The target is the DUF6980 domain-containing protein from Carbonactinospora thermoautotrophica, and the stretch used here may be only one domain of it: MSDQAGALPPVEAPQNHDQCCAQMAYAITADDLAFHYSARLREYGIDYKGGGSFQEIEYCPWCGKKLPPPLTEEWYDRVRELGFENPWLVEDDDLPEELRTDRWWKQAGL
The binder is a nanobody, with both chains numbered sequentially along the residues shown, and it started from this sequence: QVKLQESGGGLVQPGESLTLSCAVSVRFPSFSLMGWYRQAPGKQREMVASIFKRGSTEYLDSVKGRFTVSRDNTKNTVKLQMNSLKPEDTAIYYCNAAGRRDSGGYEYWGQGTQVTVSS

Predicted complex (target, then binder):
């Protein structure tokens, strides 16, 4: 039986609970759900079967809180300011590390 | 499979108007940016107008005030209203839809529709 001293947190979930609830914190790292999450864009959604796109959600399906708005336009503008003509297709190796993760918008207080 | 289909091109006289429309084949897509590019013979393709899902727009300087881009997310269409057309607006106009996932970016193009403004 498990030892109570060792309740394990979800794999890779932020220990500071950046998400609205534990179920969302699990879902954004899960690879067994058709759940779309992008940390750099702060996008939440449900993947279309067959890939390609997703359908955006505005509320957490578990706790019902309204999700923060996506930062897709802001990310796009930041990448354009670096001189890239088509931000959507820029390879990660060409981007500053903070624009590959949630760090750019956390650092900016968004 | 995502497909984009333009319509509304044609031949017009200077000062006239056209409306281009672009239909998207999938339901309720989350394309972050949709818009219009154009390419005249011998020139590089250039962005004409773009519109984010939430409504923010951008325009090529030479078309500001004459062209208006709009987007209907329930019909999955993007339109370009082109007023006060000039011969220098003559080009093939392409619909574009784009976005990004953590695994990489994606972009779709229509086949293009010709707009010709008599000189």
């Amino acid at each position: 039986m498990s030892d109570q001293a060792g309740a394990l947190p979800p794999v890779e979930a932020p220990q500071n609970h950046d998400q609205c609830c534990a179920q969302m914190a699990y879902a954004i790292t899960a690879d067994d759900l058709a759940f779309h999450y992008s940390a750099r864009l702060r996008e939440y959604g449900i993947d279309y079967k067959g890939g390609g796109s997703f359908q955006e959600i505005e509320y957490c399906p578990w706790c019902g809180k309204k999700l923060p708005p996506p930062l897709t336009e802001e990310w796009y503008d930041r990448v354009r300011e670096l001189g890239f003509e088509n931000p959507w297709l820029v390879e990660d190796d060409d981007l500053p590390e903070e624009l590959r993760t949630d760090r750019w918008w956390k650092q900016a207080g968004l | 499979q995502v497909k984009l289909q333009e319509s509304g091109g044609g031949l017009v006289q200077p000062g006239e108007s056209l409306t281009l429309s672009c239909a998207v084949s999938v339901r309720f897509p989350s394309f972050s940016l949709m818009g219009w590019y154009r390419q005249a013979p011998g020139k590089q393709r250039e962005m004409v107008a773009s519109i984010f899902k939430r409504g923010s727009t951008e325009y090529l300087d030479s078309v500001k005030g004459r062209f208006t881009v709009s987007r209907d997310n329930t019909k999955n269409t993007v339109k370009l209203q082109m007023n006060s057309l000039k011969p220098e607006d003559t080009a093939i106009y392409y619909c574009n839809a784009a976005g990004r996932r953590d695994s990489g970016g994606y972009e779709y193009w229509g086949q293009g529709t010709q707009v010709t403004v008599s000189s």

Structures and outcomes alike were computed, not measured: whether a change helped, hurt or made no difference to binding was judged by prediction alone.

Scoring F28→Y + S56→R suggested better predicted binding to the target than the starting design, so both changes went into the baseline. F28 sits in CDR1, where its backbone hydrogen-bonded to target Y48 and its ring packed against target Q55; Y28 made only light contact with target F54 and Q55. In CDR2, S56 had hydrogen-bonded to target E73, while R56 packed on E73 and formed salt bridges with both E73 and D77. A positive charge facing two acidic residues probably helped, though this candidate did not separate the two changes.

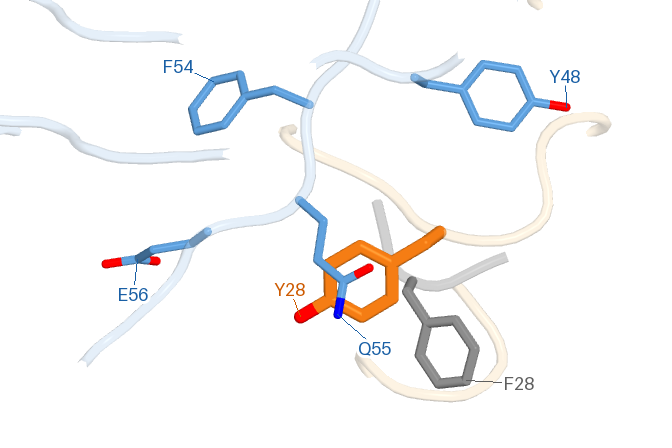
Close-up of F28→Y, with the old side chain in gray, the new one in orange and target residues Y48, F54, Q55 and E56 in blue. The close-ups each come from a single predicted structure, whose polar contacts are dashed; the text counts only contacts that most of the models share.

Predicted binding verdict for G99→R + D102→E in the binder: worsened. The baseline was kept. Both positions are in CDR3. G99 had only grazed target W88, whereas R99 packed on target G52 and hydrogen-bonded to its backbone. E102 kept D102's hydrogen bond to target S38 and its salt bridge with target R40, but lost the packing on S38. Binder R100 also gained a hydrogen bond to the backbone of target P87. The contacts gave no clear reason for the loss, and neither change could be singled out.

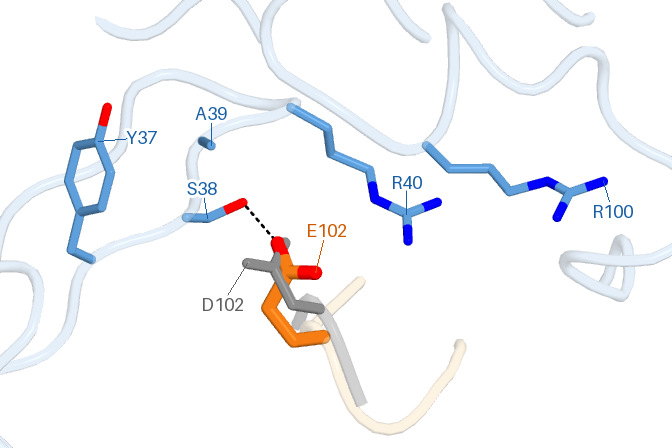
Close-up of D102→E beside target residues S38 and R40.

In our computational screen, E58→S + R101→Y was predicted to strengthen binding, and both changes were carried forward. In CDR2, E58 had formed a salt bridge with target R80; S58 had no steady contact with the target. In CDR3, R101 had packed on and hydrogen-bonded to target H36 and paired with target D47 in a salt bridge. Y101 packed on H36, G52, S53 and F54 and kept a hydrogen bond to D47. The tyrosine's aromatic ring, with its broader packing, may have more than repaid the lost charge pairs, but the two changes were not tested apart.

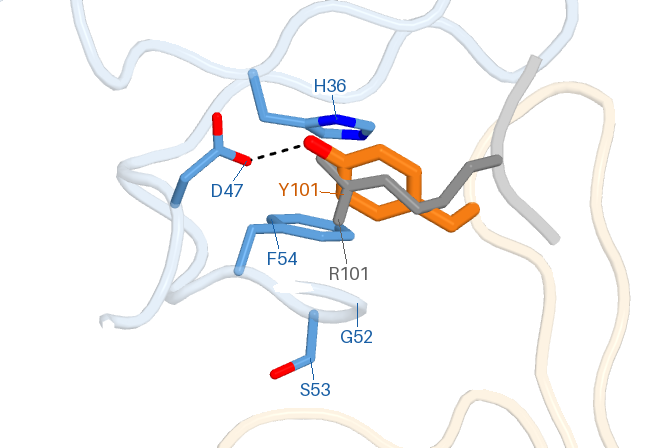
Close-up of R101→Y among target residues H36, D47, G52, S53 and F54.

Binding-wise, the R56→L + Y106→W variant was predicted to be severely impaired, and the baseline stood. At the CDR2 position, L56 still packed on target E73 but lost the salt bridges that R56 had made with E73 and D77. In CDR3, W106 touched target G52, W88 and L89 as lightly as Y106 had. Leucine carries no charge to answer those two acids, which is the likeliest reason for the large drop, although the tryptophan was never tested alone.

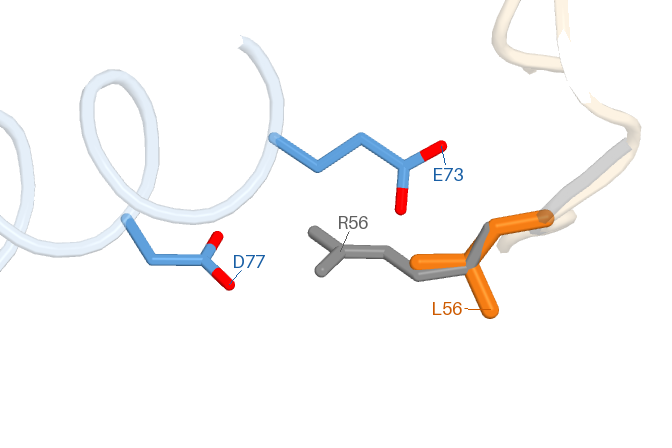
Close-up of R56→L next to target residues E73 and D77.

R56→P + A98→G was likely, relative to the baseline, strongly detrimental to predicted binding, and it was not adopted. P56 again packed on target E73 while losing the salt bridges with E73 and D77, just as the leucine had. In CDR3, A98 had packed on target W88, and G98 only brushed it. Two different uncharged residues at position 56 had now accompanied large predicted losses. That fits a need for positive charge there, but each came with a second change.

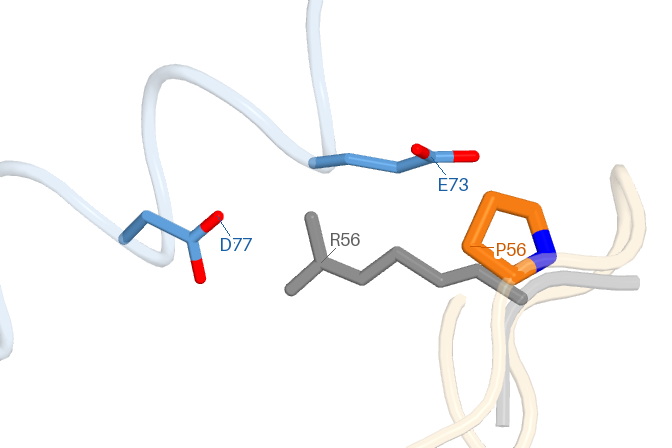
Close-up of R56→P next to target residues E73 and D77.

Scoring P29→L + R100→M suggested essentially unchanged predicted binding to the target, and the baseline was kept. In CDR1, P29 had packed on target Y48, while L29 lightly touched G52 and S53. In CDR3, R100 had packed on target W75 and W88, hydrogen-bonded to the backbone of P87, W88 and V90, and formed a salt bridge with D92. M100 kept the packing and added target L41, but gave up every polar contact. R100 also sat close to target R40, a like charge, so removing that repulsion may have offset part of the loss.

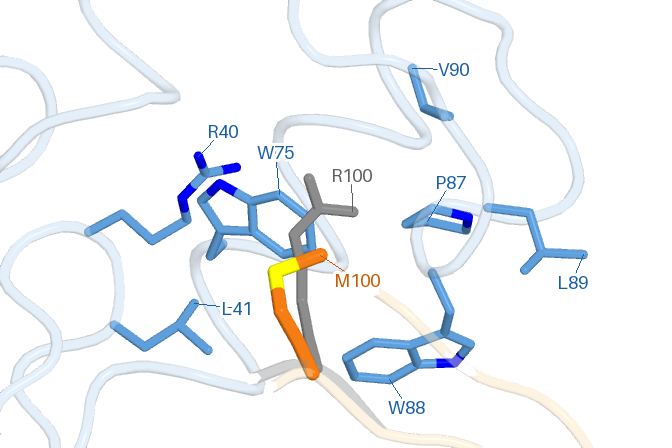
Close-up of R100→M among target residues R40, L41, W75, W88 and V90.

Predicted binding verdict for S32→L + K53→H in the binder: much worsened. The baseline stayed in place. In CDR1, L32 kept S32's packing on target W88 and added target T72. In CDR2, K53 had formed a salt bridge with target E56, which H53 barely reached. Binder D102 also lost all its listed contacts with target S38 and R40. Histidine is a weaker positive charge than lysine, which may have contributed, but the pair cannot be untangled.

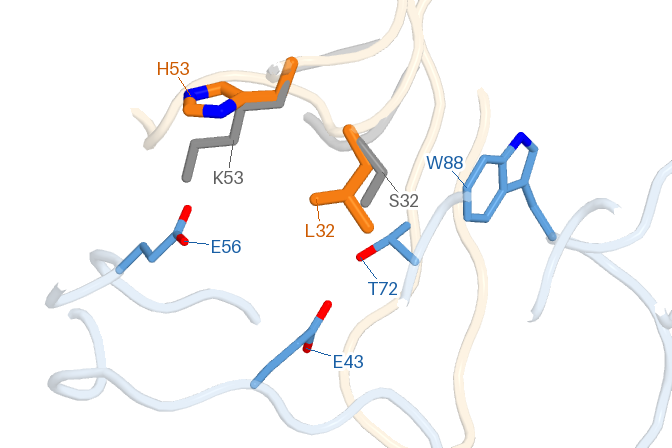
Close-up of S32→L and K53→H near target residues T72, W88, E43 and E56.

In our computational screen, P29→N + K53→R was predicted to leave binding about unchanged, and neither change was carried forward. N29 gave up P29's packing on target Y48 for a slight touch on target F54. At position 53, arginine kept the salt bridge with target E56 that lysine had made. Keeping the positive charge probably made that swap a mild one.

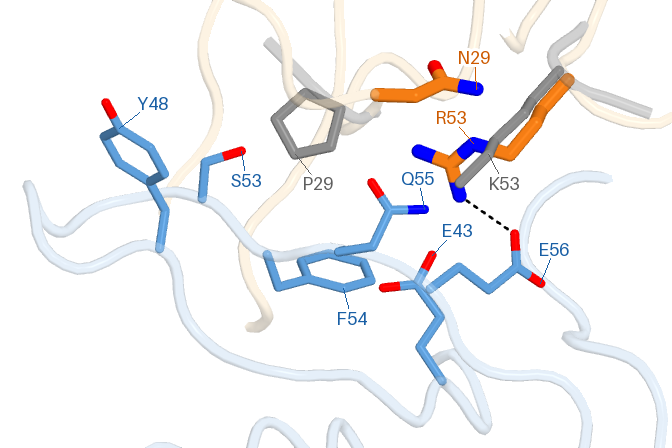
Close-up of P29→N and K53→R near target residues Y48, F54 and E56.

Binding-wise, the R100→G + D102→G variant was predicted to be about unchanged, so the baseline stood. G100 only grazed target W75 and W88, and the hydrogen bonds and salt bridge of R100 were gone. G102 likewise lost D102's contacts with target S38 and R40. Elsewhere, binder Y101 exchanged its contacts with target H36 and D47 for packing on S38 and R40 and a hydrogen bond to S38, and binder R56 lost its salt bridge with target E73. Y101's new contacts may have compensated in part, but the contacts do not fully explain so small an effect.

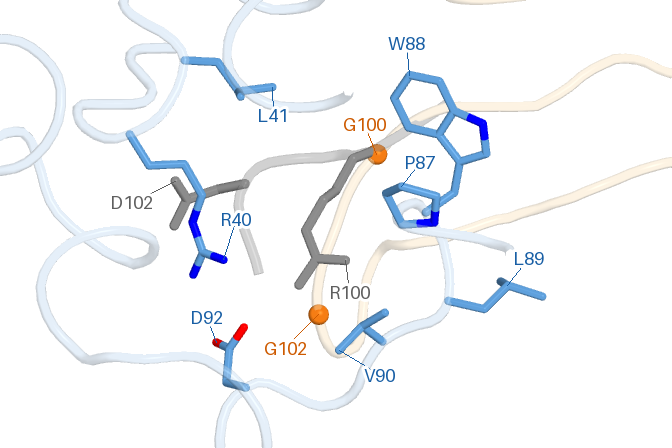
Close-up of R100→G and D102→G near target residues R40, W88, V90 and D92.

R100→L + D102→G was likely, relative to the baseline, close to neutral for predicted binding, and it was not adopted. L100 packed on target L41, W75 and W88, keeping the greasy part of R100's role without its polar contacts. G102 merely brushed target H36 and R40. As with methionine and glycine, losing a positive charge near target R40 may have balanced some of what R100 gave up.

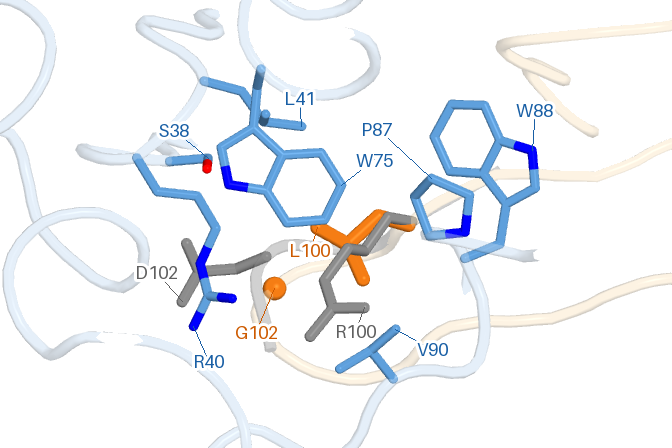
Close-up of R100→L and D102→G near target residues S38, R40, L41, W75 and W88.

Scoring F52→Y + S103→P suggested poorer predicted binding to the target, leaving the baseline as it was. In CDR2, F52 had packed on target E73, Y76 and W88. Y52 kept E73 and Y76 and hydrogen-bonded to target R80, but lost W88. In CDR3, S103 had lightly touched target R40 and D92, and P103 reached only R40. Binder S32 shifted from target W88 to Y76, and binder R56 no longer packed on E73. The weaker hold on W88 may have mattered, though the proline could share the blame.

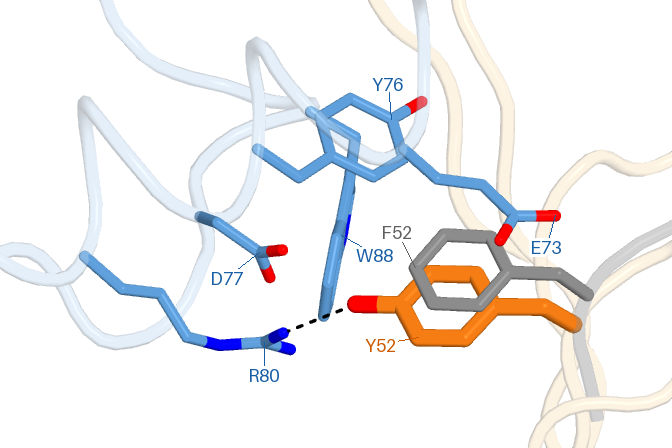
Close-up of F52→Y near target residues E73, Y76, R80 and W88.

The predicted binding verdict for Y28→F in the binder was steady, so the baseline kept its tyrosine. This change restored the starting residue at the CDR1 position. Y28 had only skimmed target S53, whereas F28 packed on target Y48 and Q55. Both residues are aromatic, and the hydroxyl seemed to matter little. Being tested alone, this change also hints that R56, rather than Y28, accounted for most of the first candidate's gain.

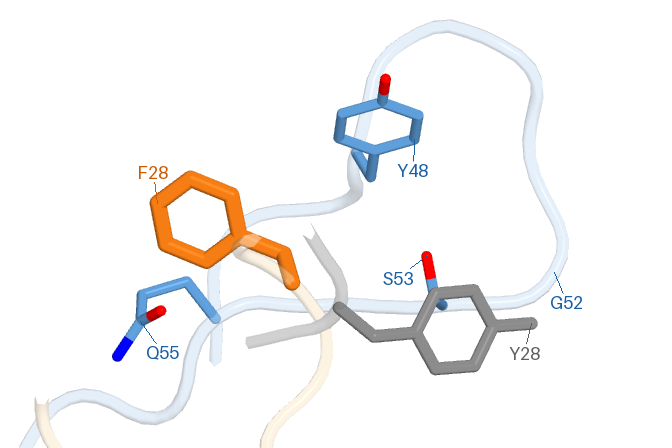
Close-up of Y28→F near target residues Y48, S53 and Q55.

In our computational screen, F52→P was predicted to weaken binding greatly, and the baseline was retained. F52 had packed on target E73, Y76 and W88. With proline there, the model could not place the binder with confidence, so no replacement contacts can be read. Tested alone, the change suggests that losing the aromatic side chain at the middle of CDR2 is costly.

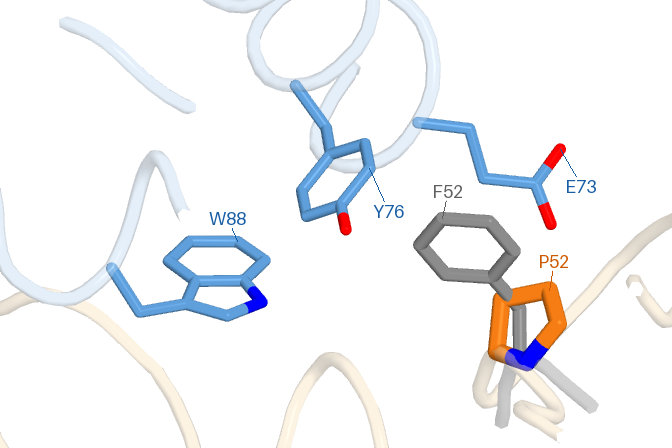
Close-up of F52→P near target residues E73, Y76 and W88.

Binding-wise, the G99→D + E107→H variant was predicted to be severely impaired, and neither change was kept. D99 gained a hydrogen bond to target S53. H107 lost E107's hydrogen bond to target N86, kept its packing on L89, and both packed on W88 and hydrogen-bonded to its backbone. Meanwhile, binder F52 stopped packing on W88, and binder Y101 lost its hydrogen bond to target D47 and its packing on G52. Those losses at F52 and Y101 may explain the drop better than the new contacts do, and the two changes remain unseparated.

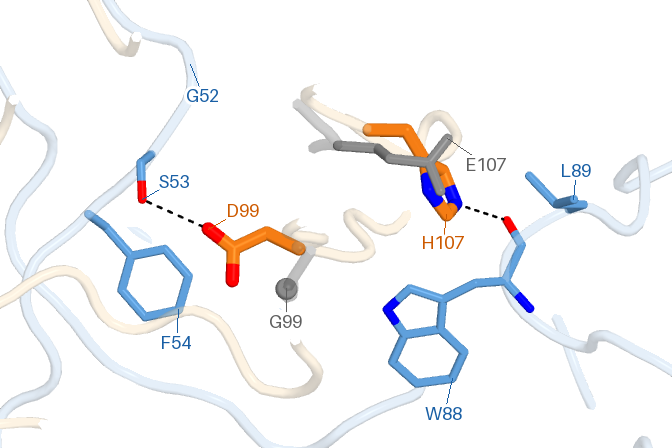
Close-up of G99→D and E107→H near target residues S53, W88 and L89, with the old binder laid onto the new pose.

S30→A + L33→P was likely, relative to the baseline, highly detrimental to predicted binding, so the baseline remained. Both residues are in CDR1. S30 had lightly touched target F54, and A30 packed on it. L33 had packed on target Y76 and W88, but P33 reached only W88. Binder S32 and F52 also lost their packing on W88. The weakened hydrophobic contact around W88 is a plausible cause, without showing which change was responsible.

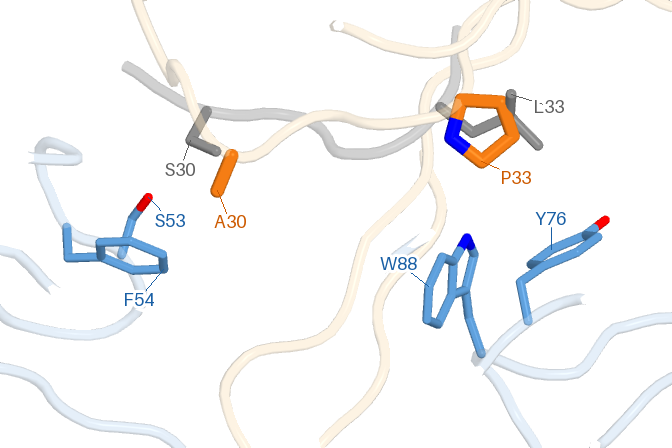
Close-up of S30→A and L33→P near target residues F54, Y76 and W88.

Scoring P29→I suggested better predicted binding to the target, and isoleucine joined the baseline. P29 had packed on target Y48; I29 packed on target S53 instead. Next to it, binder S30 gained hydrogen bonds to S53 and to the backbone of F54, and binder Y101 gained packing on D47. Since this was a single change, the predicted gain belongs to it, probably partly through the polar contacts that S30 picked up.

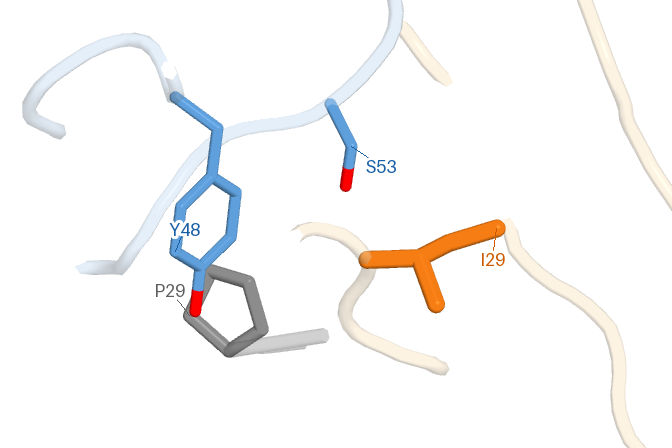
Close-up of P29→I near target residues Y48 and S53, with the old binder laid onto the new pose.

Predicted binding verdict for G99→L in the binder: worsened. The baseline held. L99 packed on target S53, where G99 had only brushed W88. In CDR1, however, binder S30 lost both its backbone and side-chain hydrogen bonds to S53, although it gained packing on F54 and a backbone hydrogen bond there. Binder Y28 stopped packing on target Y48, while binder V26 began to. Glycine has no side chain, so adding a bulky one probably disturbed contacts nearby.

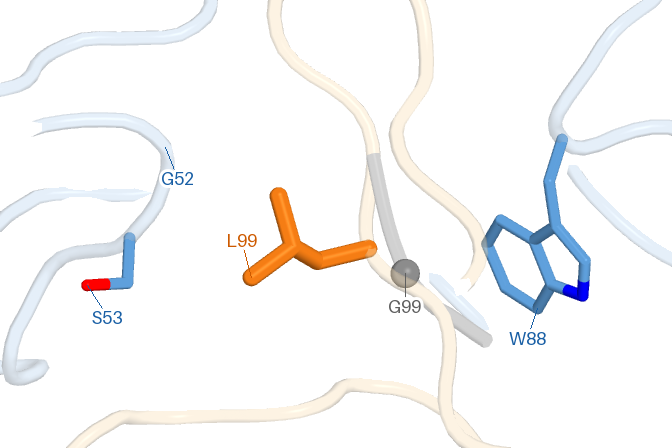
Close-up of G99→L near target residues G52, S53 and W88.

In our computational screen, F52→Y + Y101→S was predicted to weaken binding greatly, and it was rejected. Y52 packed on target E73, Y76 and W88 just as F52 had. S101, by contrast, had no steady contact with the target, giving up Y101's packing on H36, D47, G52, S53 and F54 and its hydrogen bond to D47. Binder S30 lost its side-chain hydrogen bonds too. The small serine could not replace the tyrosine's aromatic surface, which probably drove much of the loss, although F52→Y was also present.

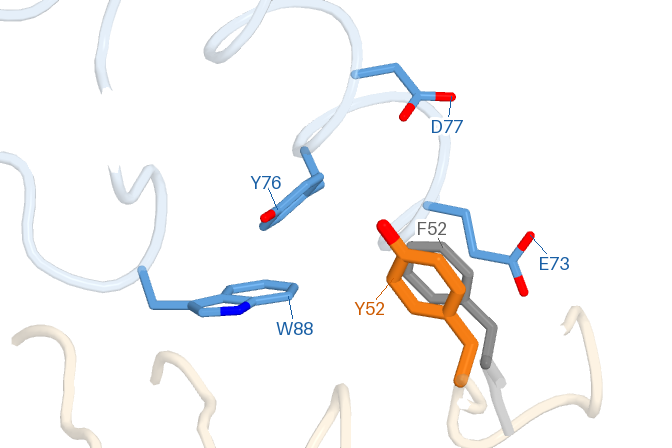
Close-up of F52→Y near target residues E73, Y76 and W88.

The best design therefore carried F28→Y, P29→I, S56→R, E58→S and R101→Y, and was predicted to bind far better than the starting nanobody: QVKLQESGGGLVQPGESLTLSCAVSVRYISFSLMGWYRQAPGKQREMVASIFKRGRTSYLDSVKGRFTVSRDNTKNTVKLQMNSLKPEDTAIYYCNAAGRYDSGGYEYWGQGTQVTVSS

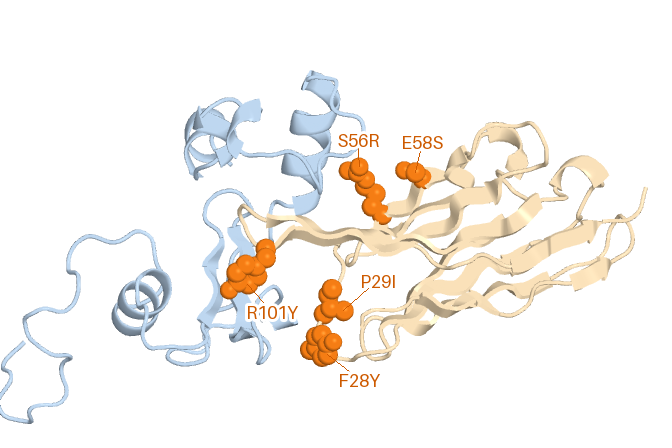
The whole final complex, with the target in pale blue, the binder in pale orange and the side chains that differ from the start as orange spheres.

The predictions favor a binder that sets hydrophobic side chains against target Y76 and W88, positive charge against target E73 and D77, and an aromatic residue against the target's H36, D47 and G52 to F54 patch. Position 52 should stay phenylalanine: proline alone was predicted to be very costly, and tyrosine appeared only in losing pairs, so its own effect is unclear. L33 supports the same hydrophobic area and is best left alone, although its proline variant was tested only alongside S30→A.

At position 56, arginine is the favored choice, since leucine and proline both came with large predicted losses, each beside another change. Position 53 accepted lysine or arginine, which suits target E56; histidine was tried only with S32→L, in a much weaker candidate. At position 101, tyrosine is favored over arginine or serine, with the caution that neither comparison was made alone.

Position 29 favors isoleucine, the one clearly isolated gain, while leucine and asparagine brought no predicted benefit in their pairs. Position 28 seems content with either tyrosine or phenylalanine. Position 99 is best kept as glycine, because leucine alone was predicted to hurt, and arginine and aspartate appeared in losing pairs.

Positions 100 and 102 looked more forgiving than their many polar contacts would suggest. Methionine, leucine and glycine at 100, and glycine at 102, all came in pairs with little predicted effect. A long list of contacts is therefore no guarantee that a residue matters. The things to avoid are uncharged residues at 56, proline at 52, side chains at 99 and a small polar residue at 101.